# Side-chain choices in a minibinder against DMSO reductase chain B

The target is chain B of anaerobic dimethyl sulfoxide reductase from Desulfovibrio, possibly just one domain of it. Its site consists mostly of loops, flanked by a helix and short stretches of strand.

Target sequence: MSTSTCIAFDEHRCVNCKACEIHCRQWHGISVPLCRQLGGMPALAEGKVRLPLGFVTCVHCTHPACLRACAHEAMWLDEENIVHIDADRCTGCGACVTACPYRVPHLDAVTGKACKCDLCHDRRKAGLEPVCVAGCLARALHVSNDEDMHRKMSRQTIRWIKELAVSPQE

The binder has 71 residues and faces the site with its first two helices.

Starting design: SSEADKTIRKLKETLENIHKYHKKNPKIALYILKNFIKMMSQYLEVFKKDKKFYRKFLRFKIESIKRVLSN

Predicted structure:
Amino acid sequence: MSTSTCIAFDEHRCVNCKACEIHCRQWHGISVPLCRQLGGMPALAEGKVRLPLGFVTCVHCTHPACLRACAHEAMWLDEENIVHIDADRCTGCGACVTACPYRVPHLDAVTGKACKCDLCHDRRKAGLEPVCVAGCLARALHVSNDEDMHRKMSRQTIRWIKELAVSPQE
Amino acid sequence: SSEADKTIRKLKETLENIHKYHKKNPKIALYILKNFIKMMSQYLEVFKKDKKFYRKFLRFKIESIKRVLSN
Repeated sequence: MSTSTCIAFDEHRCVNCKACEIHCRQWHGISVPLCRQLGGMPALAEGKVRLPLGFVTCVHCTHPACLRACAHEAMWLDEENIVHIDADRCTGCGACVTACPYRVPHLDAVTGKACKCDLCHDRRKAGLEPVCVAGCLARALHVSNDEDMHRKMSRQTIRWIKELAVSPQE
Repeated sequence: SSEADKTIRKLKETLENIHKYHKKNPKIALYILKNFIKMMSQYLEVFKKDKKFYRKFLRFKIESIKRVLSN
């Protein structure tokens, strides 16, 4: 049985603080986080405050385009349906970045190799939550194994990219 | 307004969680606070026409900064 694992995001709990991003950077030892918490400008309409919020990370696709795009056999799919990157085989060509509809993979500036969210594989093997989940001070994130939630997060991530990441480099 | 009070209440809860975390990792907590302050400034811009809420929110922002600096 394949898993439907993803990080679910509750926009009603999130407070736009980006704790998830800094915890991801620090735990993985990287300068660019493997997740992005997106926040638009607050607005006041008809006496109500609206804060558009999103969270973009790997949704761990059932049929990963990044895996299919890699011509260097640097990507592999584990038993939890998580795609991993073998840095020794990765050439830094960027095909996976272009192929991912969420633009989740990116080229690490230090190594020149592709990197992406792996649901904090090593933390979960040690019985810990992904670092973005554990570090969310508003408890807006959780790991889900539900197929309906996986489909929802896949659709919502596209929506958040379109609505909130129209700003370049986000 | 009651919407302003709801917003402040939500932000107070977040600030309390940042303060709890500050003792564990002051460098990360400072980064989180800088983003929190940026967000509070965005709310000030939204509510600049509501002078009662603006003053209340500005005081809350200043007190939040002072509390972090005293630790």

All structures and binding outcomes here come from computation, not from measurement. Each mutant is built on and compared with the current lead, initially the starting design.

## 1. I32→N

Binder I32, in helix 2, sits against target C17, A19, I22 and L137. Asparagine is strongly disfavored by the calculation. No reliable binding arrangement emerges, plausibly because a polar amide is a poor partner for this hydrophobic patch.

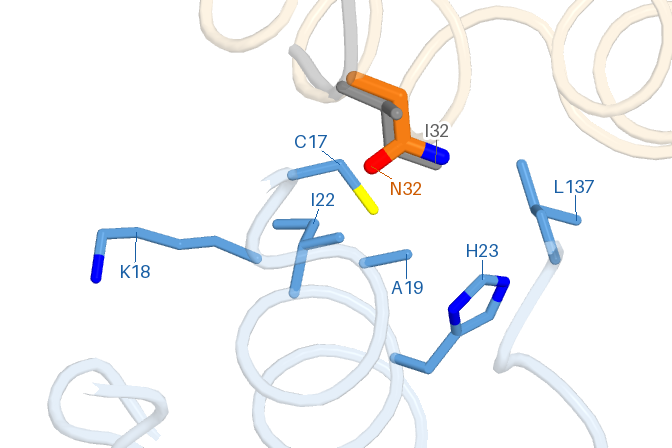
I32→N overlaid on the earlier pose, with the old side chain gray, the new one orange, and target residues including C17, A19, I22 and L137 blue. Only one of the repeated predictions is pictured each time, with dashes for its possible hydrogen bonds; the discussion ignores those that don't recur across predictions.

## 2. I32→E

Glutamate replaces the same isoleucine, facing target C17, A19, I22 and L137. The result is a large predicted loss. The binder again cannot be placed with confidence, and the cost of burying a charge among nonpolar groups is a likely cause.

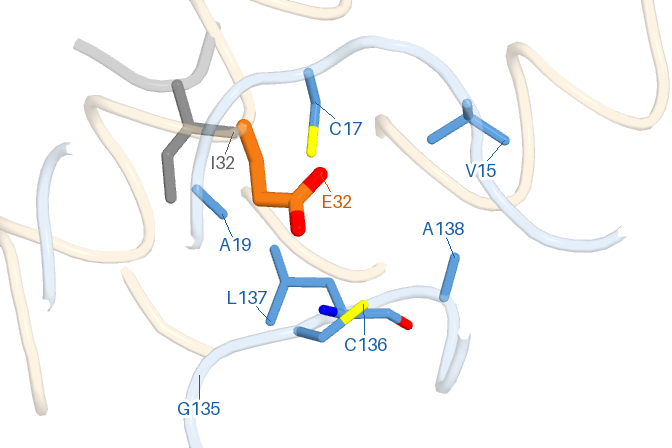
I32→E overlaid on the earlier pose, near target V15, C17, A19 and L137.

## 3. I32→E + M39→L

The glutamate now comes with a substitution at binder M39, which lies against target V15 and N16. This pair underperforms badly in silico. With no dependable complex, there are no new contacts to read. Glutamate alone already gives a large loss, so leucine offers no evident rescue and its own effect is unknown.

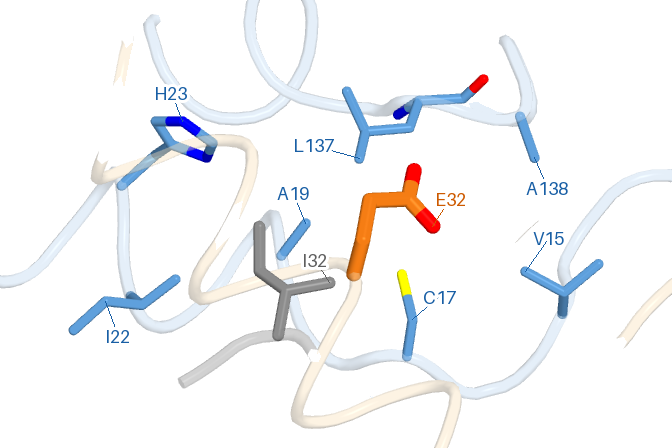
I32→E from the double mutant, overlaid on the earlier pose beside target C17, A19, I22 and L137.

## 4. Y43→N

Binder Y43, farther along helix 2, rests on target P42 and V49. Asparagine is predicted to diminish binding sharply. The binder's placement becomes uncertain, which suggests that a short polar side chain cannot replace the ring's broad hydrophobic surface.

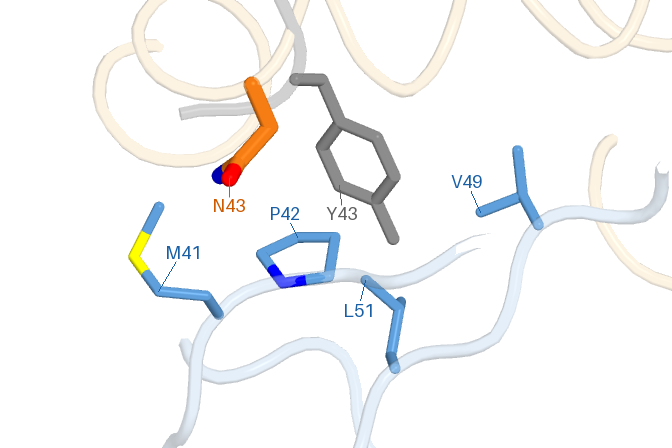
Y43→N with target M41, P42, V49 and L51.

## 5. T14→P

In helix 1, binder T14 touches target V15. Proline brings a large predicted gain, and this mutant becomes the current lead.

The proline keeps the contact with target V15 and also reaches L137 and A138. Elsewhere, binder F36 meets target C17, while binder Y21 loses its hydrogen bond to target H23. Proline usually strains a helix, but here its compact nonpolar ring may fit the target loops well enough to outweigh that cost.

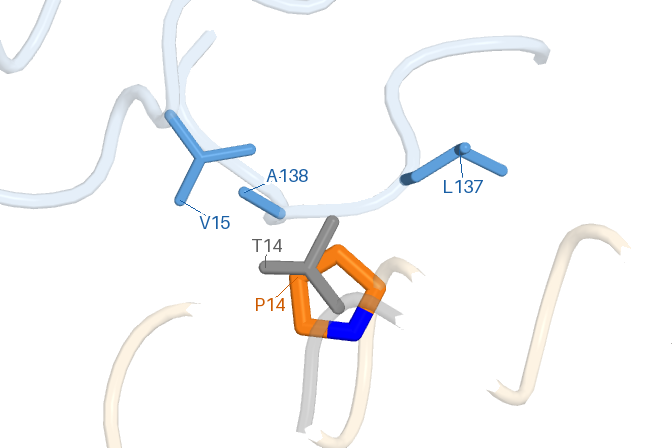
T14→P with target V15, L137 and A138.

## 6. I28→N + Y43→W

Binder I28 contacts target I22, H23 and Q26, while binder Y43 covers target P42 and V49. Together the substitutions are predicted to be harmful.

The asparagine retains target I22 and hydrogen-bonds to Q26, but loses H23. The tryptophan retains target P42 and trades V49 for L51. Lost packing at either position could be responsible, and this mutant cannot separate them.

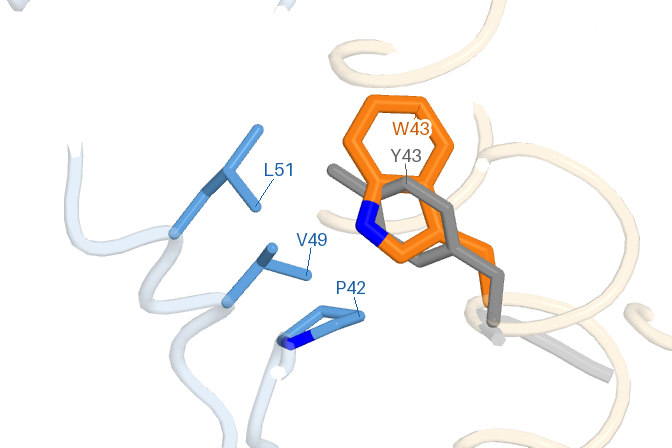
Y43→W with target P42, V49 and L51.

## 7. F47→I

Binder F47, in helix 2, leans on target L44 and V49. Isoleucine is predicted to be harmless, but offers no advantage and is not kept. It only grazes those residues, while binder F53 gains contact with target V49 and may compensate.

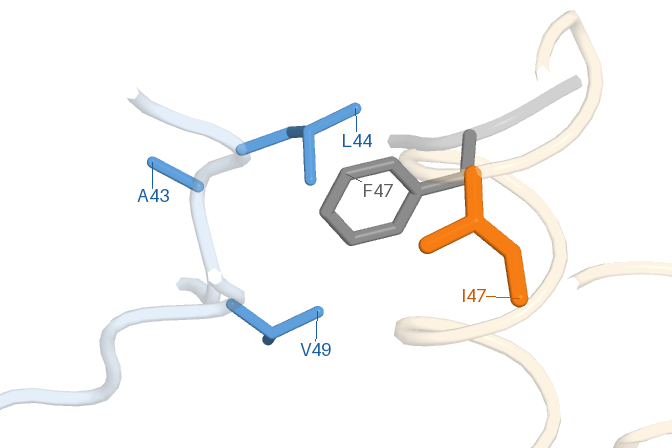
F47→I with target A43, L44 and V49.

## 8. E3→W

Early in helix 1, binder E3 touches target K48 and hydrogen-bonds to the backbone of target V49. The calculation has no clear preference, so the current lead stands. Tryptophan lies against target L44 and V49, and binder I18 loses contact with target L137. The new hydrophobic packing may roughly offset the lost interactions.

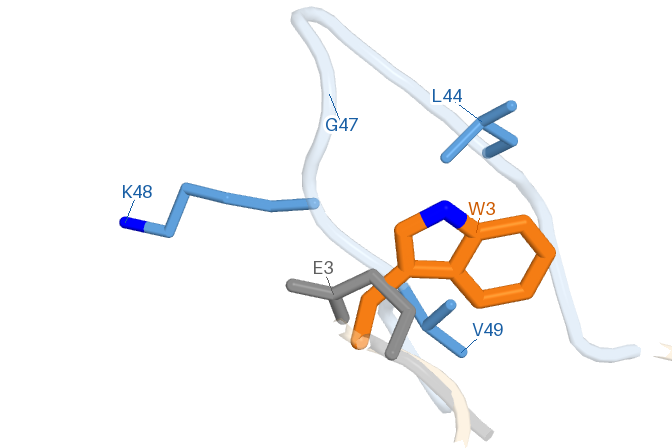
E3→W with target L44, G47, K48 and V49.

## 9. I28→H

Binder I28 changes alone this time, opposite I22, H23 and Q26 of the target helix. Histidine underperforms in silico. It retains target I22 and Q26 and adds a hydrogen bond to the latter, but loses H23. Asparagine shows a similar pattern in mutant 6, suggesting that this hydrogen bond does not repay the loss of isoleucine's nonpolar fit.

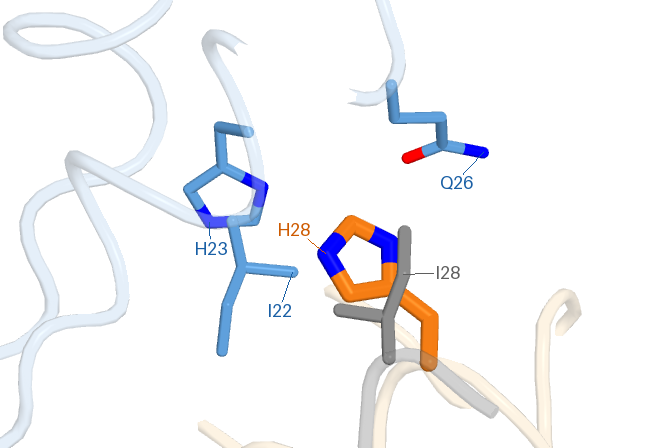
I28→H with target I22, H23 and Q26.

## 10. N35→L

Binder N35, in helix 2, sits beside target C17 and K18. Leucine comes out about even in silico and is not carried forward.

Its contact shifts to target I22, which binder I28 and I32 both stop touching. Binder Y43 also loses target V49, while binder F36 gains target L137. The substitution seems to redistribute packing without improving it.

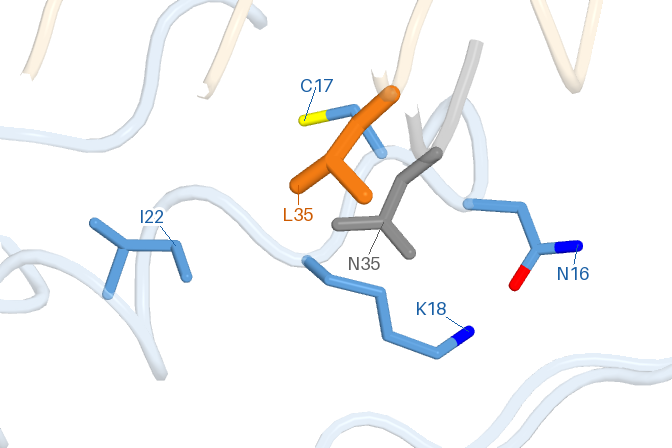
N35→L with target N16, C17, K18 and I22.

## 11. K10→G

From helix 1, binder K10 hydrogen-bonds to the target backbone at H12 and C14 and runs along target R13 and V15. Glycine is disfavored by the calculation. Only a faint contact with target V15 remains. Removing the side chain probably releases this loop, and glycine may also loosen the binder helix.

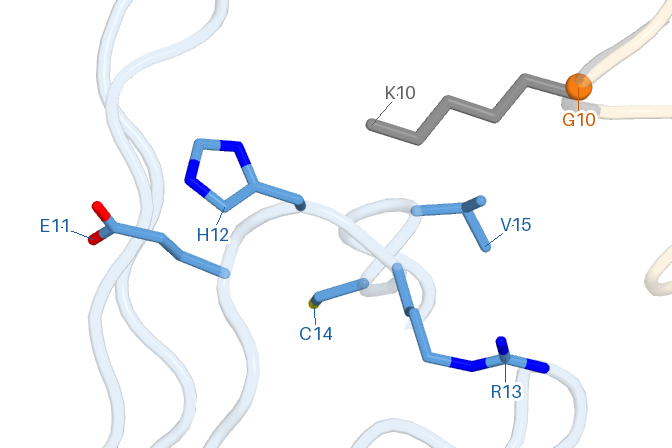
K10→G with target E11, H12, R13, C14 and V15.

## 12. I32→W

In the current lead, binder I32 nestles against target A19 and I22. Tryptophan is predicted to be very harmful. The binder adopts a different pose in which the new ring has no consistent target contact. It is probably too bulky, so with the asparagine and glutamate results, both size and polarity appear to matter here.

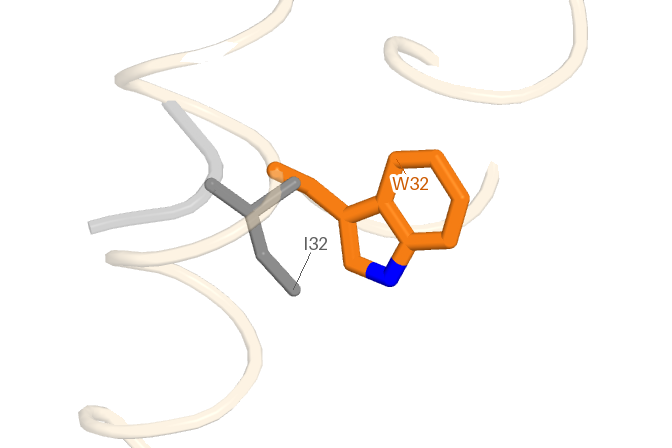
I32→W with the old binder overlaid on the new pose and no target residue near enough to draw.

## 13. N25→G

Binder N25 lies in a loop and only brushes target Q26. Glycine is neither a predicted gain nor a loss, and is not kept. It makes no persistent target contact. Binder F36 gains contact with target L137, while binder N17 loses its hydrogen bond to that residue's backbone and binder I18 loses its packing there. These shifts may roughly cancel.

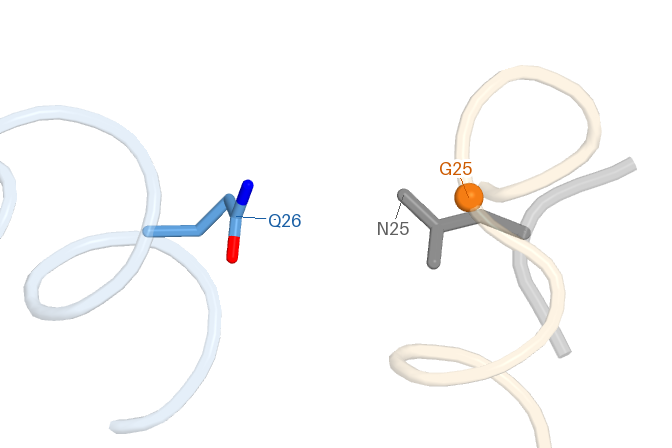
N25→G with target Q26.

## 14. Y21→L + F53→A

Neither binder Y21 in helix 1 nor binder F53 in helix 3 consistently touches the target in the current lead. The pair is favored by the calculation, and both substitutions join T14→P in the new lead.

The leucine lightly touches target H23, and the alanine makes no lasting contact. Binder I28 loses target I22, and binder N35 loses target C17. These contacts do not explain the gain, and neither substitution can be credited alone.

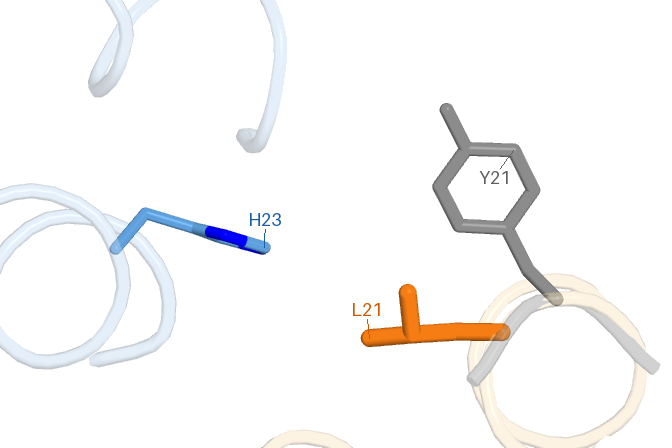
Y21→L with target H23.

## 15. I18→L

Binder I18, in helix 1, rests against target L137. Leucine is predicted to boost binding and is carried forward. It still meets target L137, now joined by binder F36, and binder N35 regains target C17. Moving the side-chain branch away from the backbone may let neighbors settle more closely, and leucine also tends to suit helices better.

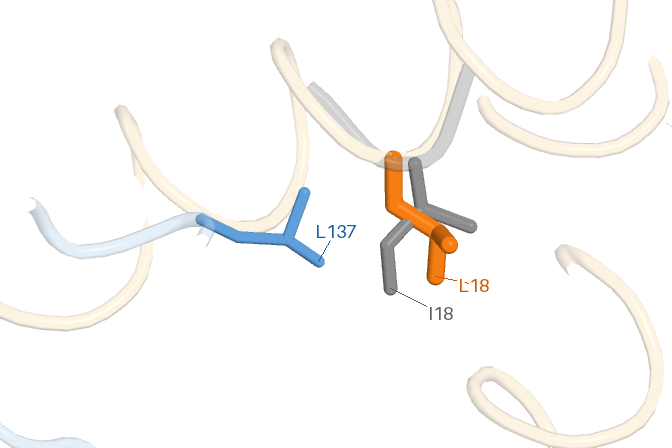
I18→L with target L137.

## 16. K10→Y

Binder K10 still hydrogen-bonds to the backbone of target H12 and C14 and contacts target R13 and V15. Tyrosine performs about equally in silico, so lysine stays. The tyrosine hydrogen-bonds to the backbone of target C14 and lies against C14 and V15. Unlike glycine, it supplies both a donor and a packing surface, which may explain why it is tolerated.

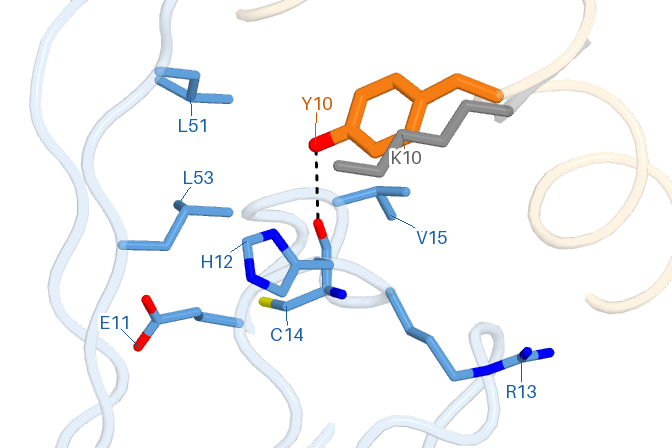
K10→Y with target residues including H12, R13, C14 and V15.

## The best design and what the target wants

The best design carries T14→P + I18→L + Y21→L + F53→A. It is strongly favored over the start by the calculation, and its interface is predicted with confidence.

Final design: SSEADKTIRKLKEPLENLHKLHKKNPKIALYILKNFIKMMSQYLEVFKKDKKAYRKFLRFKIESIKRVLSN

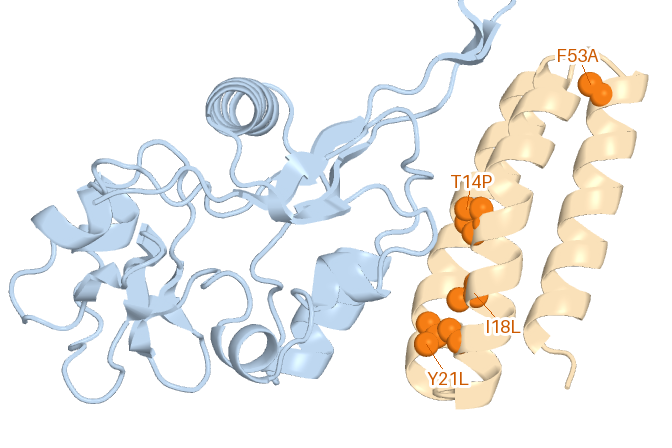
The final complex, with the target pale blue, the binder pale orange, and side chains that differ from the start as orange spheres.

The predictions favor compact hydrophobic side chains over the target surface formed by V15, C17, A19, I22, L137 and A138. On the binder, that means proline at 14, leucine at 18 and isoleucine at 32, with F36 alongside. Isoleucine is also preferred at binder position 28, facing the target helix.

At binder position 10, they favor a long hydrogen-bond donor, lysine or tyrosine, that reaches the target backbone around C14. Binder Y43 supplies an apparently important ring over target P42 and V49, while binder positions 3, 25, 35 and 47 each tolerate the one alternative tried.

The predictions argue against polar, charged or oversized side chains at binder position 32, a small polar residue at 43, glycine at 10, and trading nonpolar packing at 28 for a hydrogen bond.